# Nanobody mutations against an Archaeoglobus TetR family regulator

The target is a TetR family transcriptional regulatory protein from Archaeoglobus: MTDQSVRIIEAALRLYMKKPPHEVSIEEIAREAKVSKSLIFYHFESKQKLLEEAVMHAFRKMMEEFNPRSVEEVVDYGIGFIAERREFIEFMMYALSQVRIEELERMFGEALEKVASLFEGCRHPRETAIALMAMLDGLSIYSLYFDLGKLEKYREIAMEFVESRRVRA

The starting nanobody, numbered sequentially and not by an antibody scheme, is: QVQLVESGGGLVQAGGSLRLSCAASGISISINTMGWYRQAPGKERELVAGISVSGSKTYYADSVKGRFTISRDNAKNTVYLQMNSLKPEDTAVYYCAARLPPFDEPDYWGQGTQVTVSS

A model of the two together, with the target as the first chain:
């Protein structure tokens, strides 16, 4: 992606975090990015294509920064995200419906590889990693609809789950 | 409300050391990329050191590489900058900053702490 296209994408993302993406106009994005509408359409076929590219860009940037060294770091990242990143969770729930299944497979596959590498010494390490990710993702979704209360209880539950899966040497 | 509070600045002689601390509240440093920036009088603010969301990757400006070390203590929600072999050129206001992926620009800034290195 070009420097200009990244500027446009990040401007769009900032707006998408503030209100429903389909309510964000090309005019607003142009003002935020300090570019003309013509330049936006030069880089992107449509507003929908820009949204799709923005979702993929956001995920790539998140994955570049996500390099956990332990299961505790995965759990702490997930719990912290629930506590602090509500607007991003809302955006992602909408946004994931806007990309092709093949792109989602690639995105989640990358995340899985990073997490699964930490389950050496556990029963069914790949499946355990998927189950942990599903638990944290599910809590993120439910946090939009339910008061989860003290998140430390969910941290404890996740850590107990992982410990129950360890194989003793 | 997010707050980043720097401490540990001051006056030090060339060749000396200082340790800066950045205490965060309202955000978790374990899910944010943290960085130290500095701004000398009449100069633009520059990134000095950064530490990734997961804490496995660090970045250093060439001018400080080998002399400065960024680290984090997630339990205390605090980021550190150990500054060794200080030079007069390191004189600046040092700012802690938090960057929330996926954005490259920091979302939150501290008020800054003055570091003055005398000859």
């Amino acid at each position: 992606m070009t420097d200009q296209s990244v500027r446009i994408i990040e401007a769009a993302l900032r707006l998408y975090m503030k209100k429903p993406p389909h309510e964000v106009s090309i005019e607003e994005i142009a003002r935020e990015a300090k570019v003309s509408k013509s330049l936006i359409f030069y880089h992107f076929e449509s507003k929908q294509k820009l949204l799709e590219e923005a979702v993929m860009h956001a995920f790539r940037k998140m994955m570049e920064e996500f390099n956990p060294r332990s299961v505790e770091e995965v759990v702490d990242y997930g719990i912290g995200f629930i506590a602090e990143r509500r607007e991003f969770i809302e955006f992602m729930m909408y946004a994931l419906s806007q990309v092709r299944i093949e792109e989602l497979e690639r995105m989640f596959g990358e995340a899985l590889e990073k997490v699964a590498s930490l389950f050496e010494g556990c029963r069914h390490p790949r499946e355990t990693a998927i189950a942990l990710m599903a638990m944290l993702d599910g809590l993120s979704i439910y946090s939009l609809y339910f008061d989860l209360g003290k998140l430390e209880k969910y941290r404890e539950i996740a850590m107990e789950f992982v410990e129950s899966r360890r194989v003793r040497a | 409300q997010v707050q980043l509070v720097e401490s540990g600045g001051g006056l030090v002689q060339a060749g000396g050391s200082l340790r800066l601390s950045c205490a965060a509240s309202g955000i978790s440093i374990s899910i944010n990329t943290m960085g130290w920036y500095r701004q000398a009088p009449g100069k633009e603010r520059e990134l000095v050191a950064g530490i990734s969301v997961s804490g496995s990757k660090t970045y250093y400006a060439d001018s400080v590489k080998g002399r400065f070390t960024i680290s984090r203590d997630n339990a205390k929600n605090t980021v550190y900058l150990q500054m060794n072999s200080l030079k007069p050129e390191d004189t600046a206001v040092y700012y802690c900053a938090a960057r929330l992926p996926p954005f490259d620009e920091p979302d939150y800034w501290g008020q800054g702490t003055q570091v003055t290195v005398s000859s």

All structures and mutation effects described here come from computation, with no experimental measurement.

Step 1. The binder receives Ile31His in CDR1 and Arg99Lys in CDR3. Ile31 lies against target Tyr77, Gly80 and Glu84, while Arg99 forms a salt bridge with target Glu65. Predicted affinity is lower, so the starting design remains the parent, the design on which the next mutations are made. The variant has no reliable pose. Lysine keeps the positive charge, which may point to the polar histidine as the problem, but the two effects cannot be separated.

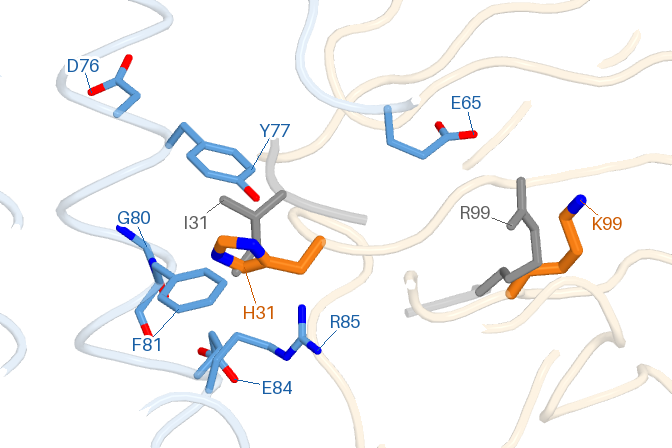
Ile31His and Arg99Lys near target Glu65, Tyr77, Gly80 and Glu84, with old side chains in gray, new ones in orange and target residues in blue. Only one of the repeated predictions is pictured each time, with dashes for its possible hydrogen bonds; the description keeps to bonds found in a majority of the models.

Step 2. Leu100Asn replaces a CDR3 leucine that rests against target Arg85. Predicted affinity is essentially unchanged, and the parent stays. Asparagine touches the same arginine, and binder Ser54 gains a backbone hydrogen bond with target Glu65. The Arg85 contact apparently tolerates a polar side chain of similar size.

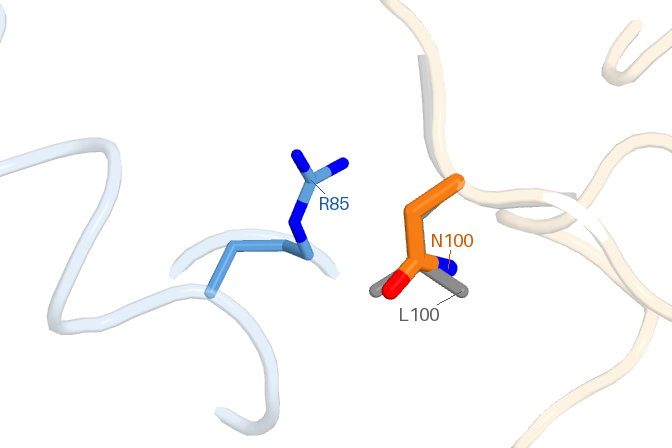
Leu100Asn beside target Arg85.

Step 3. Ile31Pro is paired with Ser54Thr in CDR2. The isoleucine contacts target Tyr77, Gly80 and Glu84, and the serine hydrogen bonds to the backbone of target Asn67. The pair lowers predicted affinity and is dropped. No dependable complex emerges. Proline may distort CDR1, or threonine's extra methyl group may crowd the target loop.

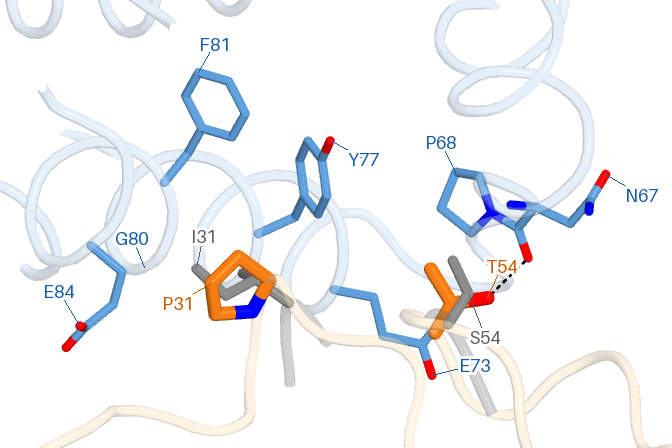
Ile31Pro and Ser54Thr with target Asn67, Pro68, Tyr77 and Glu84.

Step 4. Gly55Trp and Leu100Pro alter a CDR2 glycine that grazes target Arg69 and the CDR3 leucine next to target Arg85. Predicted affinity falls, leaving the parent in place. The variant's position on the target is uncertain. Both mutations restrict the backbone and tryptophan adds considerable bulk, so either could disturb a loop's shape.

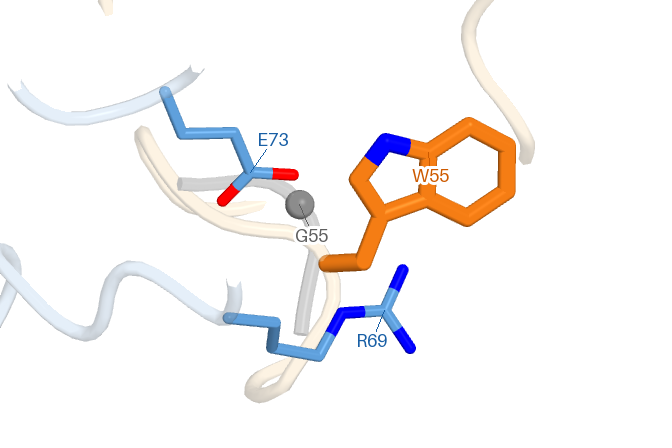
Gly55Trp near target Arg69 and Glu73.

Step 5. Asp107Glu lengthens an acidic CDR3 residue that has no steady contact with the target. Predicted affinity is higher, and this variant becomes the parent. Glu107 makes no steady contact either. Elsewhere, binder Ser28 gains a hydrogen bond to target Glu84, while target Glu65 gains packing from binder Thr33 and a backbone hydrogen bond with binder Val53. The effect may be indirect, as local contacts do not explain it.

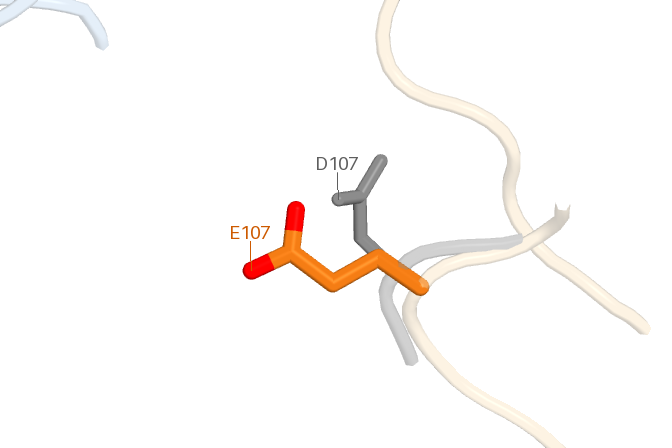
Asp107Glu, with no target residue close enough to be drawn.

Step 6. Ser54Asp changes the binder serine that touches target Asn67 and Pro68 and hydrogen bonds to the Asn67 backbone. The result is lower predicted affinity, and serine is retained. The variant cannot be placed with confidence. A negative charge plausibly fits poorly near backbone carbonyls and the target's acidic Glu65 and Glu73.

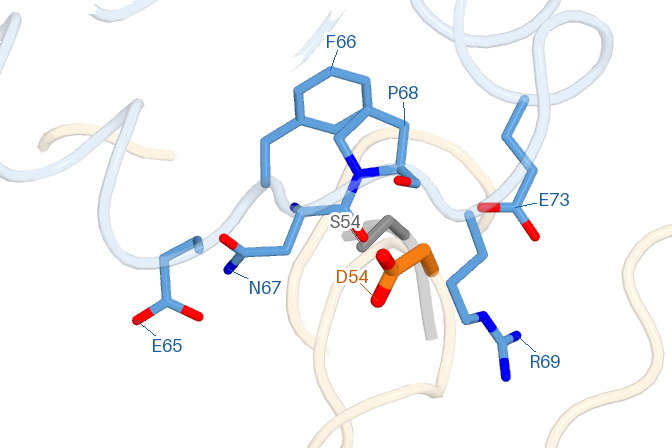
Ser54Asp beside target Glu65 through Arg69 and Glu73.

Step 7. CDR1 takes Ile27Pro and Ile31Val. Ile27 only brushes target Glu84, whereas Ile31 sits against target Tyr77, Gly80 and Glu84. Predicted affinity is lower than the parent's, and neither mutation is kept. There is no trustworthy pose to inspect. Valine may be too short to cover the helix surface, though proline could equally be responsible.

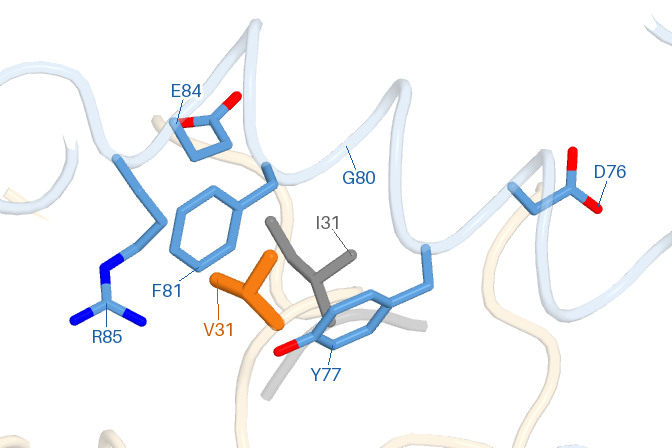
Ile31Val with target Tyr77, Gly80, Phe81 and Glu84.

Step 8. Ser52Thr and Arg99Asp change two binder residues that meet target Glu65, the serine by packing and the arginine through a salt bridge. Predicted affinity is far lower, so the parent stands. Although the new pose is unresolved, a likely cause is that aspartate turns attraction to Glu65 into repulsion. Threonine may also contribute.

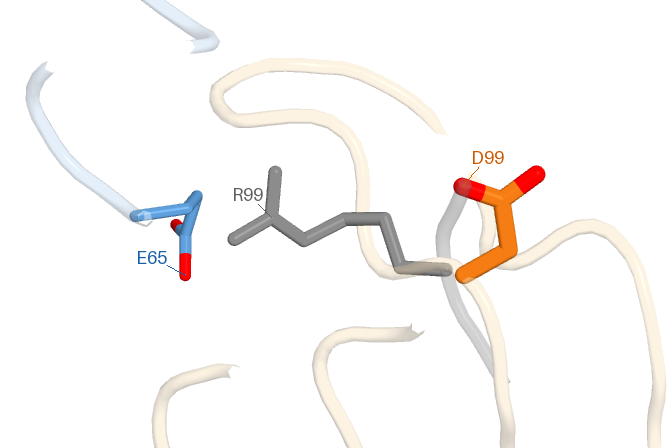
Arg99Asp near target Glu65, with the variant laid onto the parent's pose.

Step 9. Leu100Asp and Pro101Thr replace neighbors in CDR3. Leu100 touches target Arg85, and Pro101 lies against target Met62 and Glu65 while its backbone hydrogen bonds to Arg85. Predicted affinity drops sharply, and both are discarded. No convincing pose is found. Losing the proline ring may loosen the loop, and aspartate may be costly to bury.

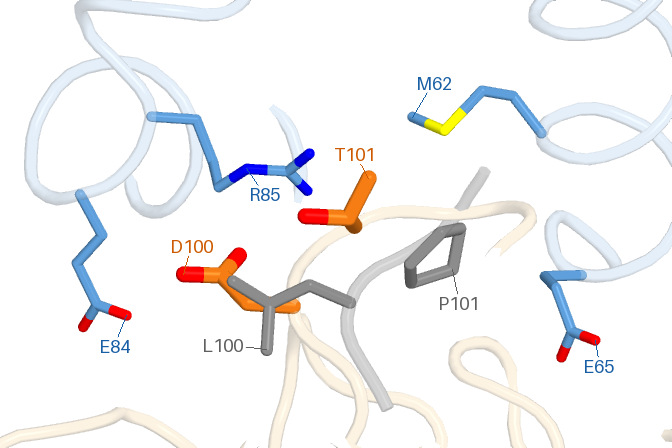
Leu100Asp and Pro101Thr laid onto the parent's pose, with target Met62, Glu65, Glu84 and Arg85.

Step 10. The binder receives Ser54Asn and Pro102Ile. Ser54 contacts target Asn67 and Pro68, and Pro102 in CDR3 contacts target Ala58, Lys61 and Phe88. Together they raise predicted affinity, giving a new parent. Asn54 keeps the hydrogen bond to the Asn67 backbone and adds one from its own backbone to target Arg69. Ile102 exchanges Lys61 for target Met62, and binder Ile31 and Leu100 reach target Phe81, although binder Ser28, Val53 and Pro101 lose hydrogen bonds. Better nonpolar packing is a plausible reason, but neither mutation is tested alone.

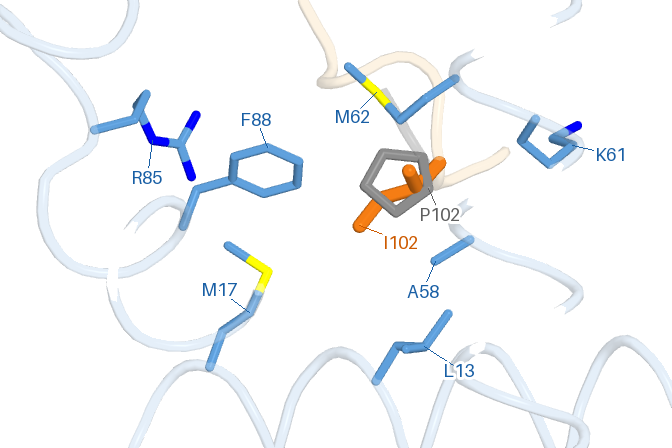
Pro102Ile among target Met17, Ala58, Lys61, Met62 and Phe88.

Step 11. Asp104Pro removes a CDR3 aspartate that forms a salt bridge with target Lys61. It also lies against target Glu10, despite their like charges, and bonds to it through its backbone. This single mutation makes predicted affinity far lower and is not kept. The model gives no reliable placement. Proline lacks both the charge and the backbone NH, and it may also bend the loop unfavorably.

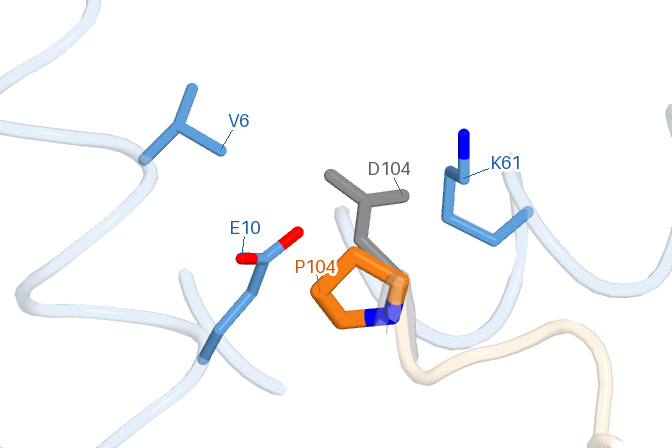
Asp104Pro with target Val6, Glu10 and Lys61.

Step 12. Ser56Asp changes a CDR2 serine in only marginal contact with target Asn67. Predicted affinity rises, and Asp56 is carried forward. The aspartate lies against Asn67 and hydrogen bonds to it, while binder Ile31 loses contact with target Glu84. The longer side chain probably brings a hydrogen bond acceptor within reach of the target loop.

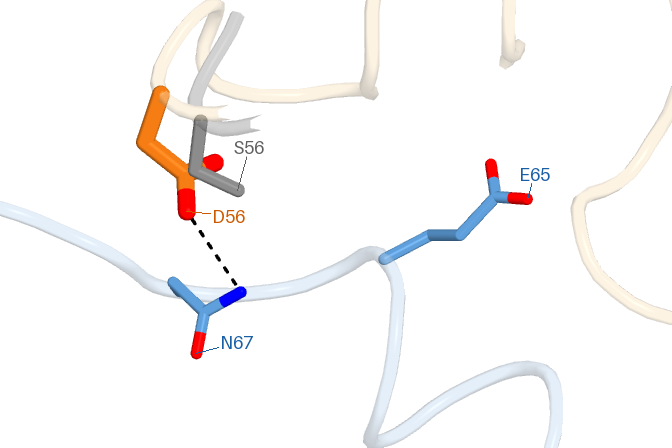
Ser56Asp with target Glu65 and Asn67.

Step 13. Ser28Arg in CDR1 comes with Phe103Leu in CDR3. The Ser28 backbone hydrogen bonds to target Glu84, and Phe103 rests on target Glu10, Leu13 and Arg14. With higher predicted affinity, this variant takes over as parent. Arg28 keeps the backbone bond and adds packing and a salt bridge with Glu84. Leu103 covers target Leu13, Arg14 and Met17, and binder Ile102 also reaches Met17. Binder Val53 gains contacts with target Glu65 and Phe66, while binder Asp104 loses its bonds to target Glu10 and Lys61. The new charge pair, the nonpolar fit or both could account for the gain.

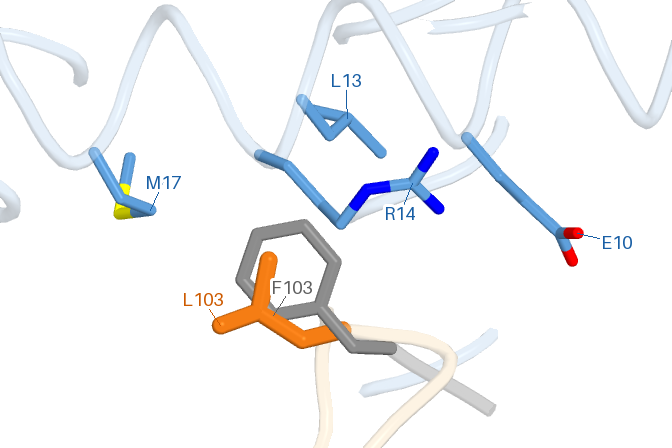
Phe103Leu against target Glu10, Leu13, Arg14 and Met17.

Step 14. Leu103Val shortens the binder side chain lying on target Leu13, Arg14 and Met17. Predicted affinity is lower, so leucine stays. Valine touches only Arg14, and binder Ile31 loses contact with target Arg85. Valine seems too short to reach the hydrophobic residues of this helix.

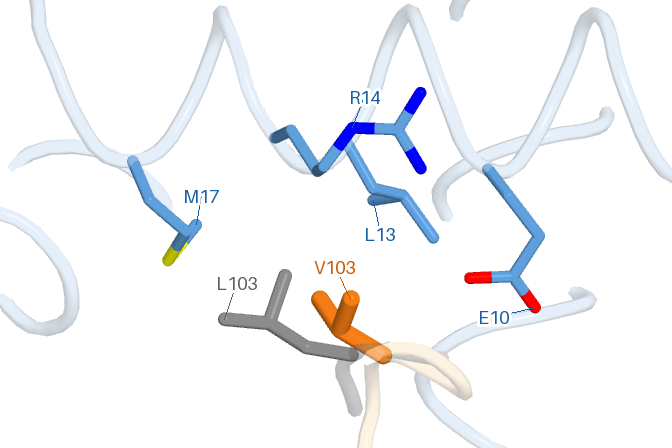
Leu103Val with target Glu10, Leu13, Arg14 and Met17.

Step 15. Ile27Leu alters a CDR1 residue that skims target Glu84. Predicted affinity stays about level, and the parent is retained. Leucine makes just as little contact, which suggests that this peripheral position is indifferent to the change in branching.

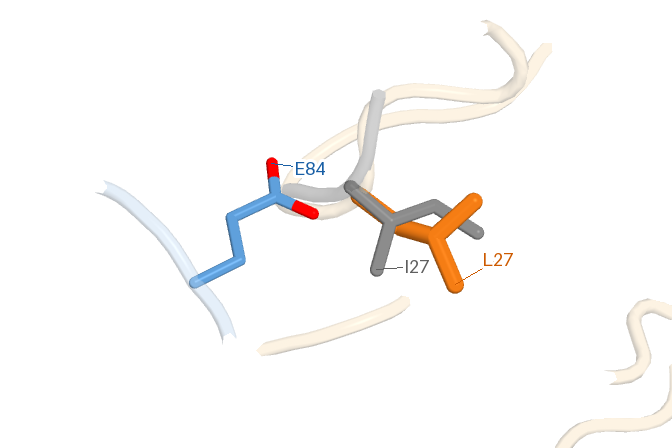
Ile27Leu near target Glu84.

Step 16. Asp56Met and Asp104Asn remove two negative charges from the binder. Asp56 hydrogen bonds to target Asn67, and Asp104, still beside target Glu10, now forms a salt bridge with target Arg14. Predicted affinity is much lower, and the pair is dropped. Met56 touches target Arg69 instead of Asn67, and binder Val53 and Asn54 lose target Phe66. Asn104 hydrogen bonds to Glu10 and Arg14 but cannot form the salt bridge. Either the looser CDR2 contact or the missing charge pair could be responsible.

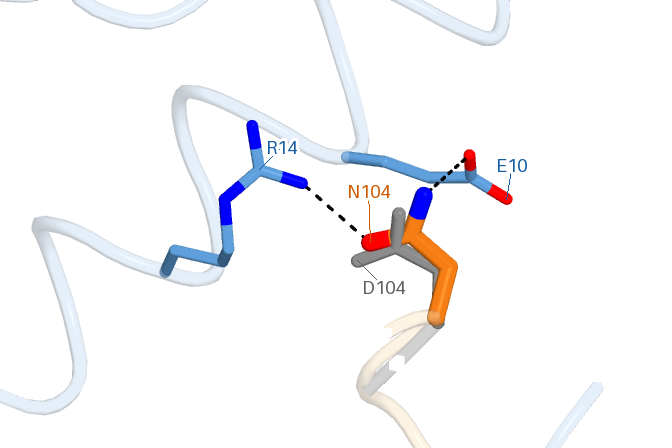
Asp104Asn with target Glu10 and Arg14.

Step 17. Pro101His is combined with Asp104Asn in CDR3. In the parent, Pro101 touches target Glu65 and Asp104 pairs with target Arg14. Predicted affinity comes out far lower, and the parent is unchanged. Yet His101 contacts target Met62, Glu65, Tyr77, Phe81 and Phe88 and hydrogen bonds to Tyr77, while Asn104 again trades its salt bridge for hydrogen bonds. The large losses in both Asn104 variants suggest that the charge matters, though neither isolates it, and burying a polar histidine may carry its own cost.

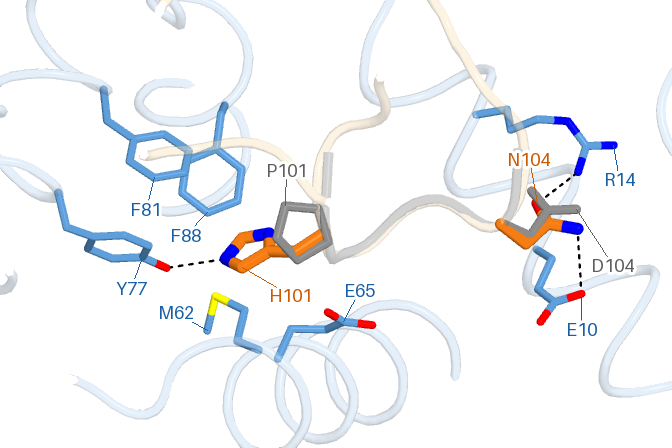
Pro101His and Asp104Asn with target Glu10, Arg14, Met62, Glu65, Tyr77, Phe81 and Phe88.

Step 18. Ser30Leu in CDR1 accompanies Asn54Ser, which restores the original CDR2 residue. Ser30 scarcely reaches target Asp76 and Tyr77, and Asn54 touches target Phe66 and hydrogen bonds with target Asn67, Arg69 and Glu73. Predicted affinity is higher, and both mutations are kept. Leu30 settles against Asp76 and Tyr77. Ser54 hydrogen bonds to Tyr77 and to the target backbone at Glu65 and Asn67, while binder Arg99 loses its salt bridge with Glu65. Leucine may add useful packing and the smaller serine may let CDR2 sit closer, but their shares are unknown.

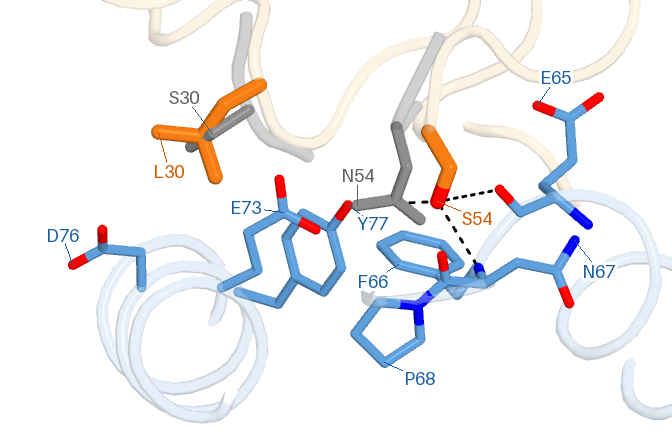
Ser30Leu and Asn54Ser with target Glu65, Phe66, Asn67, Glu73, Asp76 and Tyr77.

The best design comes from step 18 and has far higher predicted affinity than the start, with a confidently modelled interface. It carries Ser28Arg, Ser30Leu, Ser56Asp, Pro102Ile, Phe103Leu and Asp107Glu.

Its sequence is: QVQLVESGGGLVQAGGSLRLSCAASGIRILINTMGWYRQAPGKERELVAGISVSGDKTYYADSVKGRFTISRDNAKNTVYLQMNSLKPEDTAVYYCAARLPILDEPEYWGQGTQVTVSS

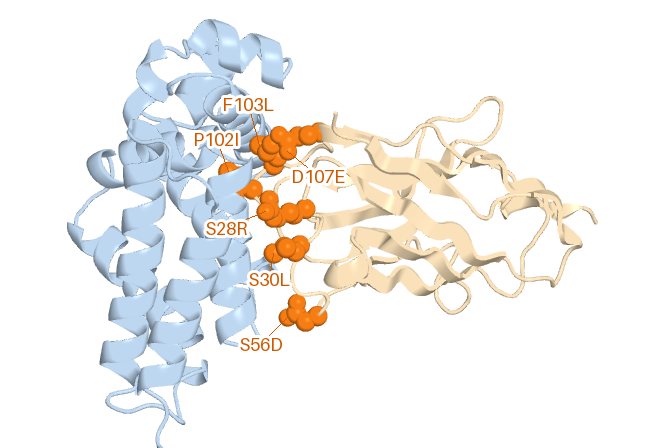
The whole final complex, with the target in pale blue, the binder in pale orange and side chains that differ from the start as orange spheres.

Against this target, the predictions favor a hydrophobic CDR3 tip followed by acidic residues. Binder Leu100, Ile102 and Leu103 together cover target Leu13, Met17, Met62, Phe81 and Phe88, with binder Pro101 lying on target Glu65 and Phe66. Position 103 fares better with leucine's reach than with valine. In the final model, binder Asp104 and Glu105 pair with target Arg14, and binder Glu107 with target Arg85.

In CDR1, the favored design places nonpolar Leu30 and Ile31 around target Tyr77 and a positive Arg28 opposite target Glu84. In CDR2, it uses a small, neutral hydrogen bonding residue at 54 and an aspartate at 56 to engage target Asn67.

The predictions argue against aspartate at binder position 54 and proline at 104. Less directly, because the evidence comes from paired mutations, they disfavor replacing Ile31 or Pro101, neutralizing Asp104, reversing the charge at 99, and adding prolines at the other loop positions tried.